# Designing a minibinder against a bacterial ankyrin repeat protein

The target was a bacterial protein containing an ankyrin repeat domain, and the sequence used may represent just one domain of it.

Target sequence: MSRNDDMVKAGFENTLNYACATKNLNNIRNYLKNIKATILNKKCGYFGTPLHIACEDGALDIVKMLVEAGADLDIRNTVQETPFLWALHHKNESIALYLLENGANIHAVGCKKESALFISADKCSGTMTQFLIDQGLDVNQLASAKMNALEWTTSSGNVEGAKVLIENGIDIDYITPAFWWACRRNHKDLAAFLLSKGADISCVYKDKCELLIYICLNEYADVIKLLTDNNVDFGIKVKFNKNFIKFDGSPLERAIELNQRKIVEIITSR

The starting design was a helical minibinder of 69 residues.

Starting sequence: SDEEKRERKRREIEEIVRHVVKELTEQGGFKAPSEEEIEEAIDELMELIDDGPFTFYQVAKLFLKIVGR

The two are predicted to dock like this:
């Protein structure tokens, strides 16, 4: 069931939002002739405002029509993102730039206080990320729970975003934790990049090798090969009792016991 | 402690879920899940979302997928 079919099922077929979703330009123009702000900025469930829908879909022409009609550039959708943040989240960089040129708040933050820099570093080009830094967004600004933008890149595994953050002075203390999470989330290229930038690989042994046990259990072969090629010892004996997993042995021994043939071959072949 | 971190994660996920339910119910066209369905969805989200950094968007999207099937 498509988004547009879901909108019809929810009773939104006779709205500006649906006209934007279906890219019905004549219908959009008709709505905009004598538009009231309550209709122009109306949320349709989790589908958002007309401007959010156009930002999500990359429909720059429709974005321009809505902005010229006076759409609220900083209105938040159900997930608490402005149209500018929503455009970045969907990798629609030209729309994000257009919104900024028309006065959208570059300093808008998400619900966890994450800045546009967090979203761009995770979702967008290095060029977009560099632009935001050049506009004065702080590379080291922390979101809620002391989350940093480099850790955020581990969500998508965005190497270009991580590179730009490091080149622009991200705190070097963030590199090792981001490497750990890149491994945990199966992002081999990001993990390799962070190693090349000085991540302390010994972090993989912390907490009784929980990381090594986890990546073996999930058969993250490329990450396992990266670590093996960098002399990580999957044969270290541990006494592990966490998250309903209890064993006494090594990550390698556990992989053998569970018949995880591919990763056993990677670990043992030299 | 691991138990404290897990309890903090659960509270953050529940806060997001309840915000989404409240906002969508106020807009109309959203059939609010029961308290039992909400608790079951939170339990599922705890398994789907790791203990690392997560966004409001990640939680909300997964929640809506779980209850919108």
């Amino acid at each position: 069931m498509s988004r547009n079919d879901d909108m019809v099922k929810a009773g939104f077929e006779n709205t500006l939002n649906y006209a934007c979703a279906t890219k019905n330009l004549n219908n959009i123009r008709n709505y905009l002739k004598n538009i009231k702000a309550t209709i122009l900025n109306k949320k349709c469930g989790y589908f958002g405002t007309p401007l959010h829908i156009a930002c999500e879909d990359g429909a720059l022409d429709i974005v321009k029509m809505l902005v010229e009609a006076g759409a609220d550039l900083d209105i938040r959708n159900t997930v608490q993102e402005t149209p500018f943040l929503w455009a970045l989240h969907h990798k629609n960089e030209s729309i994000a730039l257009y919104l900024l040129e028309n006065g959208a708040n570059i300093h808008a933050v998400g619900c966890k206080k994450e800045s546009a820099l967090f979203i761009s570093a995770d979702k967008c080009s290095g060029t977009m990320t560099q632009f935001l830094i050049d506009q004065g967004l702080d590379v080291n600004q922390l979101a809620s729970a002391k989350m940093n933008a480099l850790e955020w890149t581990t969500s998508s595994g965005n190497v270009e975003g991580a590179k730009v953050l490091i080149e622009n002075g991200i705190d070097i203390d963030y590199i090792t934790p981001a490497f750990w999470w890149a491994c945990r989330r199966n992002h081999k290229d990001l993990a390799a990049f962070l190693l090349s930038k000085g991540a302390d690989i010994s972090c993989v042994y912390k907490d009784k090798c929980e990381l090594l046990i986890y990546i073996c259990l999930n058969e993250y072969a490329d990450v396992i090969k990266l670590l093996t090629d960098n002399n990580v010892d999957f044969g270290i004996k541990v006494k592990f009792n966490k998250n309903f997993i209890k064993f006494d042995g090594s990550p390698l021994e556990r992989a053998i016991e569970l018949n995880q043939r591919k990763i056993v071959e990677i670990i043992t072949s030299r | 402690s691991d138990e404290e971190k897990r309890e903090r994660k659960r509270r953050e996920i529940e806060e997001i879920v309840r915000h989404v339910v409240k906002e969508l119910t106020e807009q109309g066209g959203f059939k609010a899940p029961s308290e039992e369905e909400i608790e079951e969805a939170i339990d599922e989200l705890m398994e789907l979302i790791d203990d690392g950094p997560f966004t409001f968007y990640q939680v909300a999207k997964l929640f809506l997928k779980i209850v919108g099937r």

The site on the target ran from loops bearing Lys43, Gly45, Tyr46, Thr78, Val79, Gln80 and Lys112 to helices bearing Trp86, His89, Trp152, Trp181 and Arg185. The binder faced it with its first and third helices and the loop preceding the third.

All structures and outcomes described here were computed, and none was tested by experiment. Each design was compared with the parent sequence, meaning the best one found up to that point.

## The helices and the loop before helix 3

The first design changed aspartate 51 to phenylalanine and tyrosine 57 to isoleucine, and predicted binding was weaker. In the parent sequence, Asp51 had only grazed the target's Trp181, while Tyr57 lay against the target's Val79, Trp86 and His89. Isoleucine lacks the flat ring that suits such aromatic neighbors. However, the new complex could not be modelled reliably, and either replacement could have been responsible.

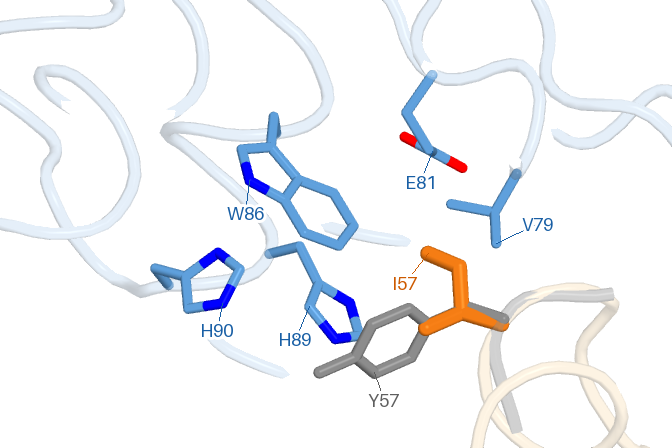
Tyrosine 57 to isoleucine near the target's Val79, Trp86 and His89, with the old side chain in gray, the new one in orange and target residues in blue. Throughout, dashed lines are the polar contacts of just the one model drawn; the description keeps to bonds found in a majority of the models.

Changing leucine 24 to tyrosine also weakened predicted binding. The leucine, in helix 1, had nestled against the target's Gly45, Tyr46 and Thr78. No dependable placement emerged for the variant, but a long, rigid ring may fit poorly where a compact aliphatic group had sat.

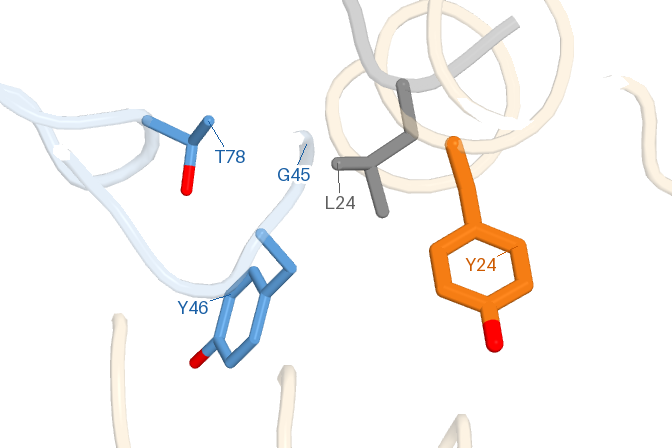
Leucine 24 to tyrosine, with the target's Gly45, Tyr46 and Thr78.

The next design combined glutamate 23 to arginine with aspartate 51 to phenylalanine, and predicted binding was weaker. Glu23 had formed a salt bridge with the target's Lys43, so arginine would turn an attraction into a repulsion. That explanation remained tentative, because the binder's position was uncertain and Phe51 was present too.

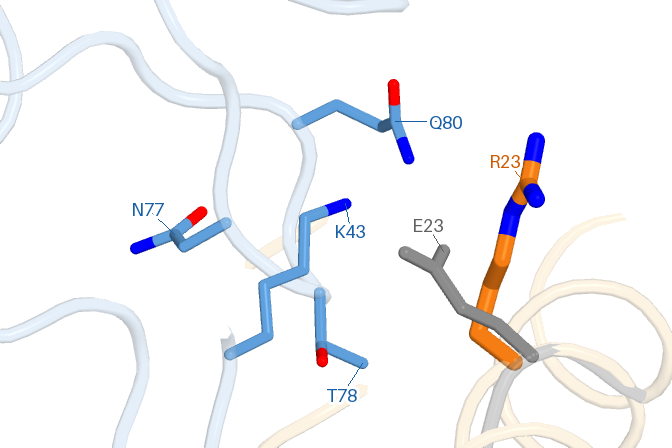
Glutamate 23 to arginine, laid onto the earlier design's pose near the target's Lys43, Thr78 and Gln80.

With proline 53 to alanine, predicted binding fell. This loop proline had rested on the target's Met147, Glu151 and Trp152, and its backbone had hydrogen-bonded to the target's Arg185. The variant had no well-defined binding mode. Alanine offers less surface and more backbone freedom, so the proline probably both filled space and held the loop in shape.

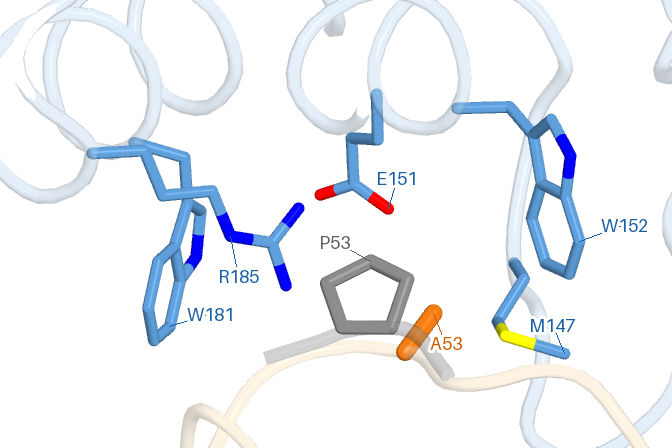
Proline 53 to alanine, laid onto the earlier design's pose among the target's Met147, Glu151, Trp152 and Arg185.

Glutamate 23 to serine, together with tyrosine 57 to phenylalanine, gave weaker predicted binding. Serine removed the charge that had paired with the target's Lys43, and phenylalanine removed the hydroxyl from the ring beside the target's Trp86 and His89. The modelled complex was too uncertain to show which loss mattered.

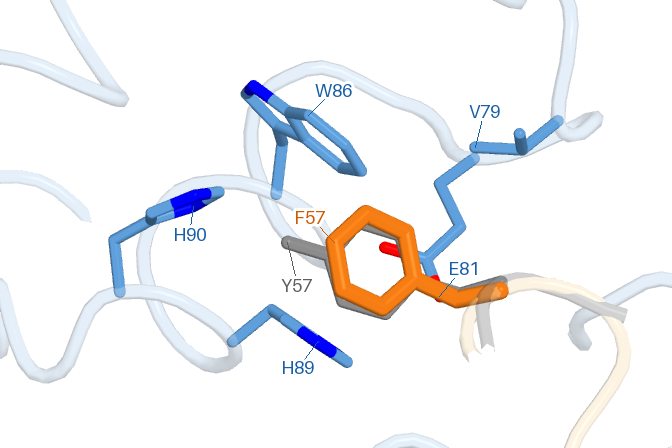
Tyrosine 57 to phenylalanine, with the target's Val79, Trp86 and His89.

When glutamate 23 to aspartate was paired with alanine 60 to tyrosine, predicted binding was stronger. The shorter acid gave up the salt bridge to the target's Lys43 in this model, and instead touched and hydrogen-bonded to the target's Thr78. In helix 3, Ala60 had scarcely reached the target's Val79. Tyr60 spread across the target's Tyr46, Thr78 and Val79 and hydrogen-bonded to the backbone of Tyr46, as suits a ring with a polar tip.

Elsewhere in the binder, His19 gained a hydrogen bond to the backbone of the target's Thr78, Val20 settled against that same threonine, and Phe54 met the target's Lys112. Although the two replacements could not be credited separately, they appeared to seat both helices around one target loop. This design became the parent sequence.

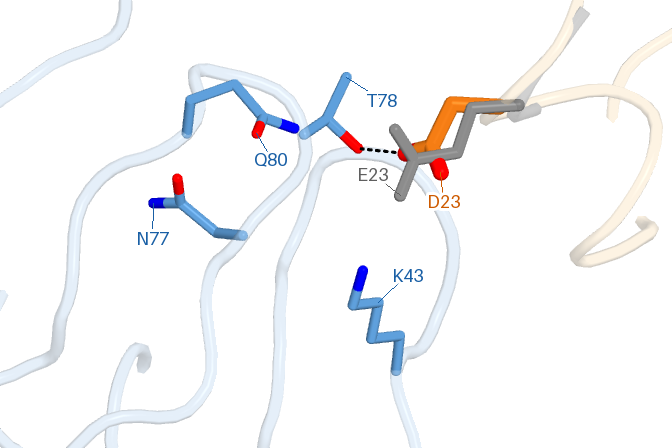
Glutamate 23 to aspartate, with the target's Lys43, Thr78 and Gln80.

Glycine 52 to isoleucine and phenylalanine 54 to histidine together made predicted binding much weaker. Gly52 had lain at the edge of the target's Trp181 and Arg185, while Phe54 had contacted the target's Lys112 through packing and a backbone hydrogen bond. No credible complex was obtained. A branched residue may have denied the loop a conformation open to glycine, or the more polar histidine may have packed less well.

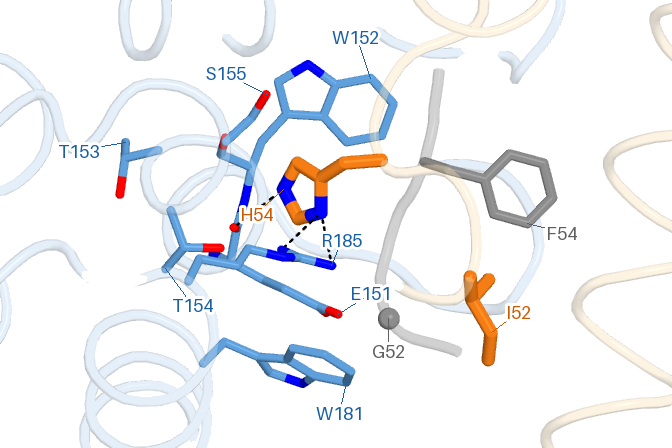
Glycine 52 to isoleucine and phenylalanine 54 to histidine, with target residues including Glu151, Trp152, Trp181 and Arg185.

## Helix 1 and the target loops around Gly45 and Thr78

Aspartate 23 to tyrosine, on its own, weakened predicted binding greatly. The aspartate had been hydrogen-bonded to the target's Thr78, and the variant could not be placed with any certainty. A bulky, neutral ring was probably a poor substitute for a small acid in this polar spot near the target's Lys43.

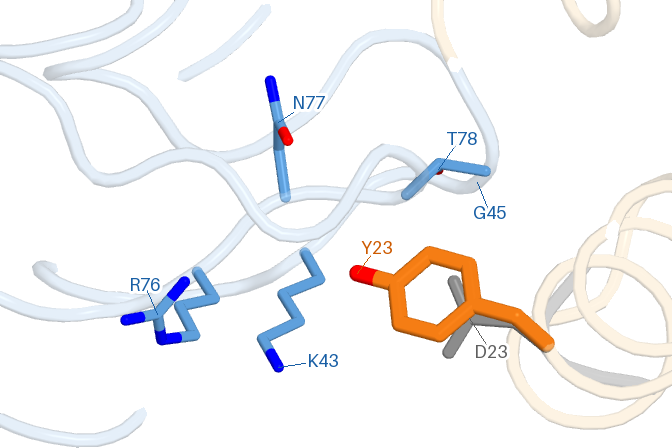
Aspartate 23 to tyrosine, with the target's Lys43, Gly45 and Thr78.

Another design returned aspartate 23 to glutamate and changed leucine 64 to tyrosine, with weaker predicted binding as the result. Glu23 still touched the target's Thr78 but made no hydrogen bond to it, and the binder's His19 no longer leaned on the target's Gln80. Tyr64 met the target's Tyr46 just as leucine had. The missing bond suggested that the length of the acid mattered, although Tyr64 may have contributed.

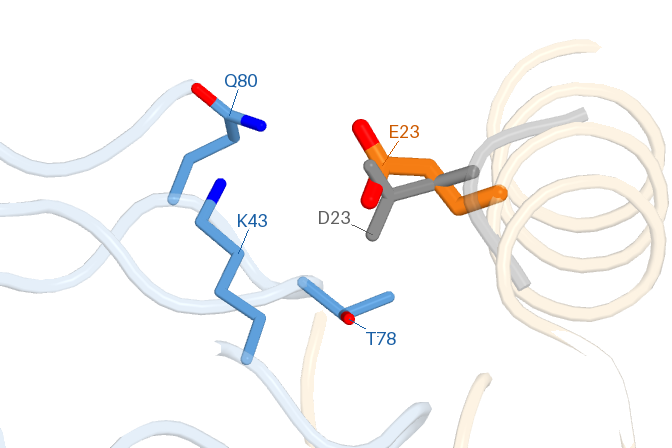
Aspartate 23 to glutamate, with the target's Lys43, Thr78 and Gln80.

For glycine 28 to serine combined with aspartate 51 to tyrosine, predicted binding was much weaker. Both loop residues had made only glancing contact, Gly28 with the target's Phe12 and Asp51 with the target's Trp181. Those contacts did not explain the size of the loss, and the new arrangement was unresolved. Every design with an aromatic residue at position 51 had fared poorly, though always alongside another replacement.

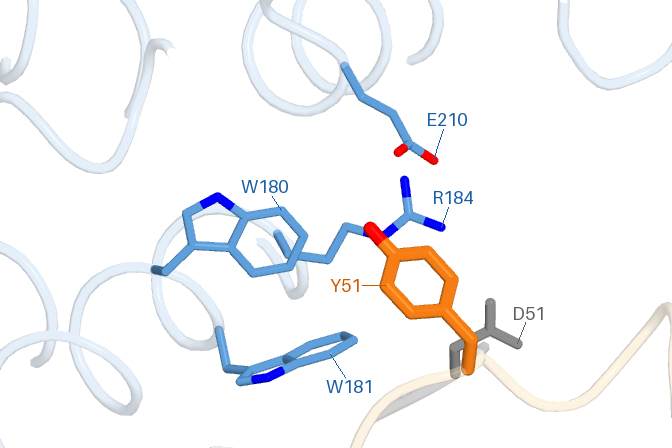
Aspartate 51 to tyrosine, with the target's Trp180, Trp181 and Arg184.

Leucine 24 to tyrosine was tried again, now in the parent sequence carrying Asp23 and Tyr60, and predicted binding was weaker. The tyrosine kept contact with the target's Tyr46 but lost leucine's contacts with Gly45 and Thr78. The binder's Gln27 also lost its hydrogen bond to the backbone of Gly45. Its Phe30 newly reached the target's Ala10, evidently without making up the difference. The larger ring seemed to disturb the close fit of helix 1.

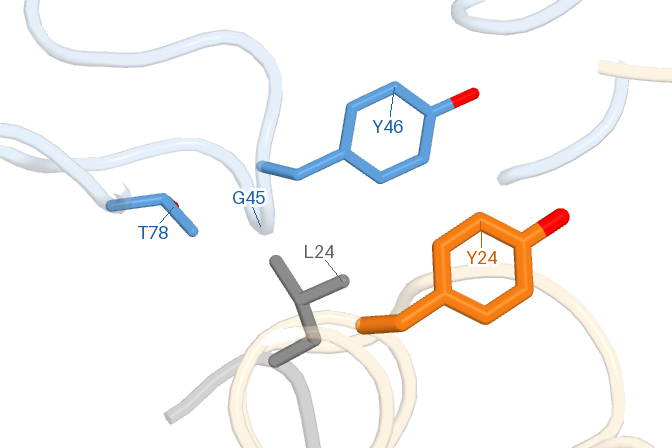
Leucine 24 to tyrosine, shown beside the target's Gly45, Tyr46 and Thr78.

Changing glutamine 27 to arginine reduced predicted binding. Glutamine had lain against the target's Lys43 and Gly45 and hydrogen-bonded to the glycine backbone. Arginine kept only the Lys43 contact, bringing two positive charges close together. The binder's His19 lost its bond to the target's Thr78 backbone and its packing on Gln80, although Tyr57 regained contact with the target's Val79. Repulsion and the lost hydrogen bonds were the likely causes.

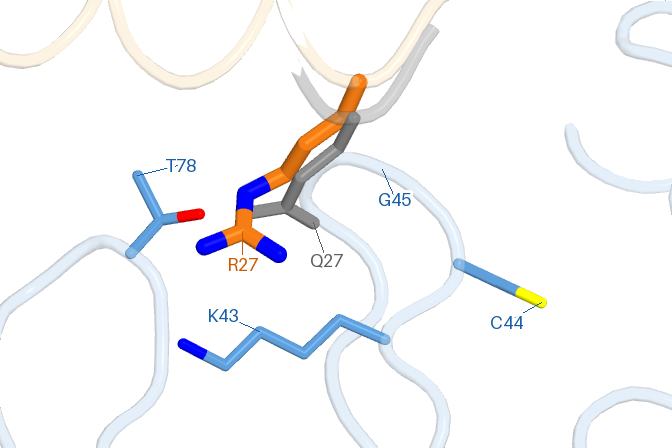
Glutamine 27 to arginine, with the target's Lys43, Gly45 and Thr78.

## The surface from Lys43 to Lys112 and Trp152

Phenylalanine 54 to tyrosine left predicted binding about the same. Either ring lay against the target's Lys112, and the backbone hydrogen bond to that residue persisted. The binder's Pro53 regained contact with the target's Trp152, but the added hydroxyl found no partner of its own. The replacement was not kept.

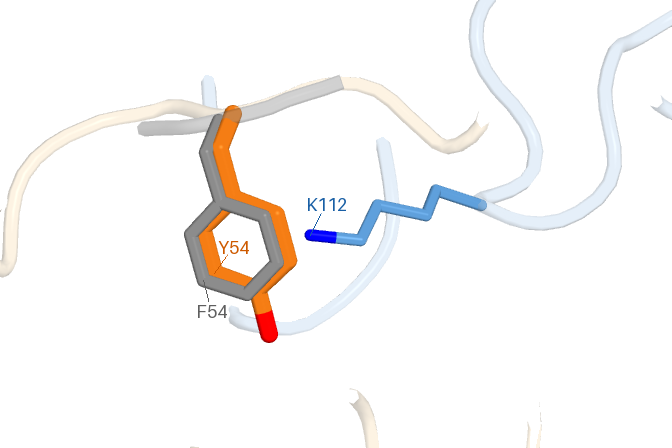
Phenylalanine 54 to tyrosine, with the target's Lys112.

Threonine 55 to aspartate with leucine 64 to glutamine likewise made little difference to predicted binding. Position 55 still touched the target's Trp152 and position 64 its Tyr46, while the binder's Leu24 slipped away from the target's Thr78. Both positions seemed to tolerate more polar side chains, unless opposing effects had cancelled. The parent sequence stayed as it was.

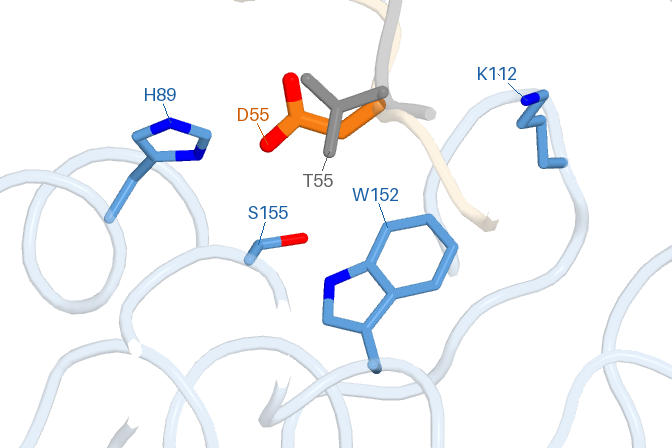
Threonine 55 to aspartate, with the target's His89, Lys112, Trp152 and Ser155.

Aspartate 23 to arginine plus glutamine 27 to lysine produced far weaker predicted binding. The original residues had hydrogen-bonded to the target's Thr78 and Gly45, respectively. No trustworthy structure was found for the variant, but two added positive charges near the target's Lys43 would be expected to repel it, in keeping with the earlier arginine replacements.

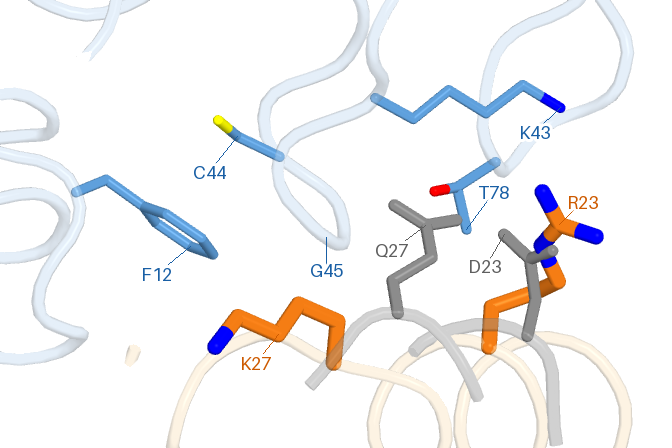
Aspartate 23 to arginine and glutamine 27 to lysine, with the target's Lys43, Gly45 and Thr78.

A further design changed phenylalanine 54 to tryptophan and threonine 55 to serine, and predicted binding was stronger. Trp54 preserved the packing and backbone hydrogen bond with the target's Lys112, and Ser55 remained against the target's Trp152. The binder's Pro53 picked up contact with Trp152, as it had with Tyr54, while His19 lost its packing on the target's Gln80. These small shifts did not account for the gain. The broader indole may have covered more of the lysine's hydrocarbon chain, or serine may have eased the loop. Both replacements were carried into the new parent sequence.

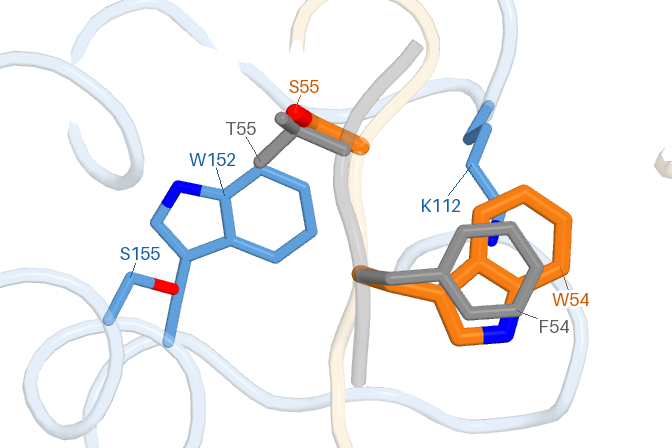
Phenylalanine 54 to tryptophan and threonine 55 to serine, with the target's Lys112, Trp152 and Ser155.

Isoleucine 16 to methionine strengthened predicted binding. The isoleucine, in helix 1, had made no consistent contact with the target, whereas methionine reached the target's Lys112. Its longer, flexible chain presumably gave the lysine a second nonpolar partner alongside Trp54. The binder's His19 lost its hydrogen bond to the target's Gln80, apparently a smaller cost, and the replacement was kept.

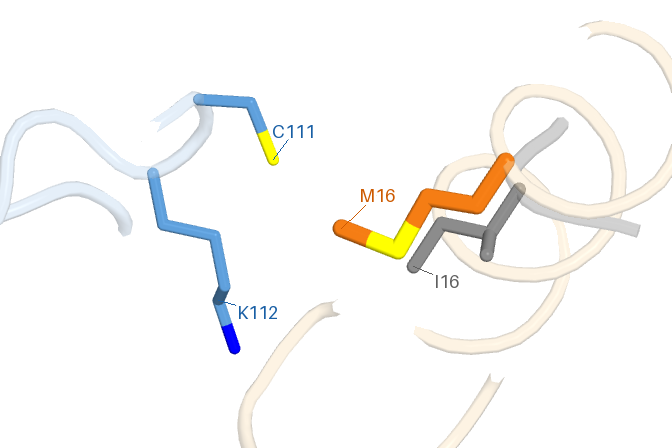
Isoleucine 16 to methionine, with the target's Cys111 and Lys112.

## The interface as a whole

The best design overall carried Met16, Asp23, Trp54, Ser55 and Tyr60. Its predicted binding was much stronger than that of the starting design, and its interface was modelled with confidence.

Final sequence: SDEEKRERKRREIEEMVRHVVKDLTEQGGFKAPSEEEIEEAIDELMELIDDGPWSFYQVYKLFLKIVGR

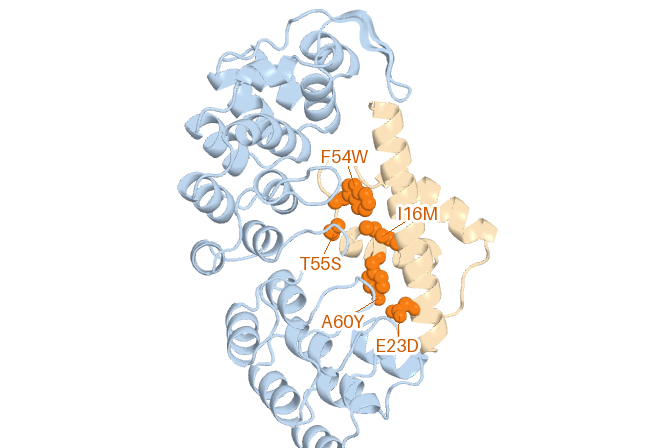
The final complex, with the target in pale blue, the binder in pale orange and side chains that differ from the start as orange spheres.

Around the target's Lys43, Gly45, Tyr46 and Thr78, the predictions favored a close fit supported by hydrogen bonds. This meant a short acid at binder position 23, which in the final model engaged both Thr78 and Lys43, with leucine at 24 and neutral glutamine at 27. Tyrosine at 60, introduced together with Asp23, spanned the target's Tyr46, Thr78 and Val79.

At the target's Lys112, the predictions favored nonpolar cover, supplied by methionine at 16 and a large aromatic residue at 54. Proline at 53 suited the target's Trp152 and Arg185. The binder's Asp50, paired with the target's Arg184 and Arg185, and its Phe56, against the target's Val79, Gln80 and Cys111, were never varied. Tyr57 remained against the target's Trp86 and His89, while positions 55 and 64 appeared more permissive.

The predictions argued against positive charge facing the target's Lys43, tyrosine at binder position 23 or 24, and alanine in place of Pro53. Less firmly, since these were changed only in pairs, they also discouraged aromatic residues at 51 and the replacement of Gly28, Gly52 or Tyr57.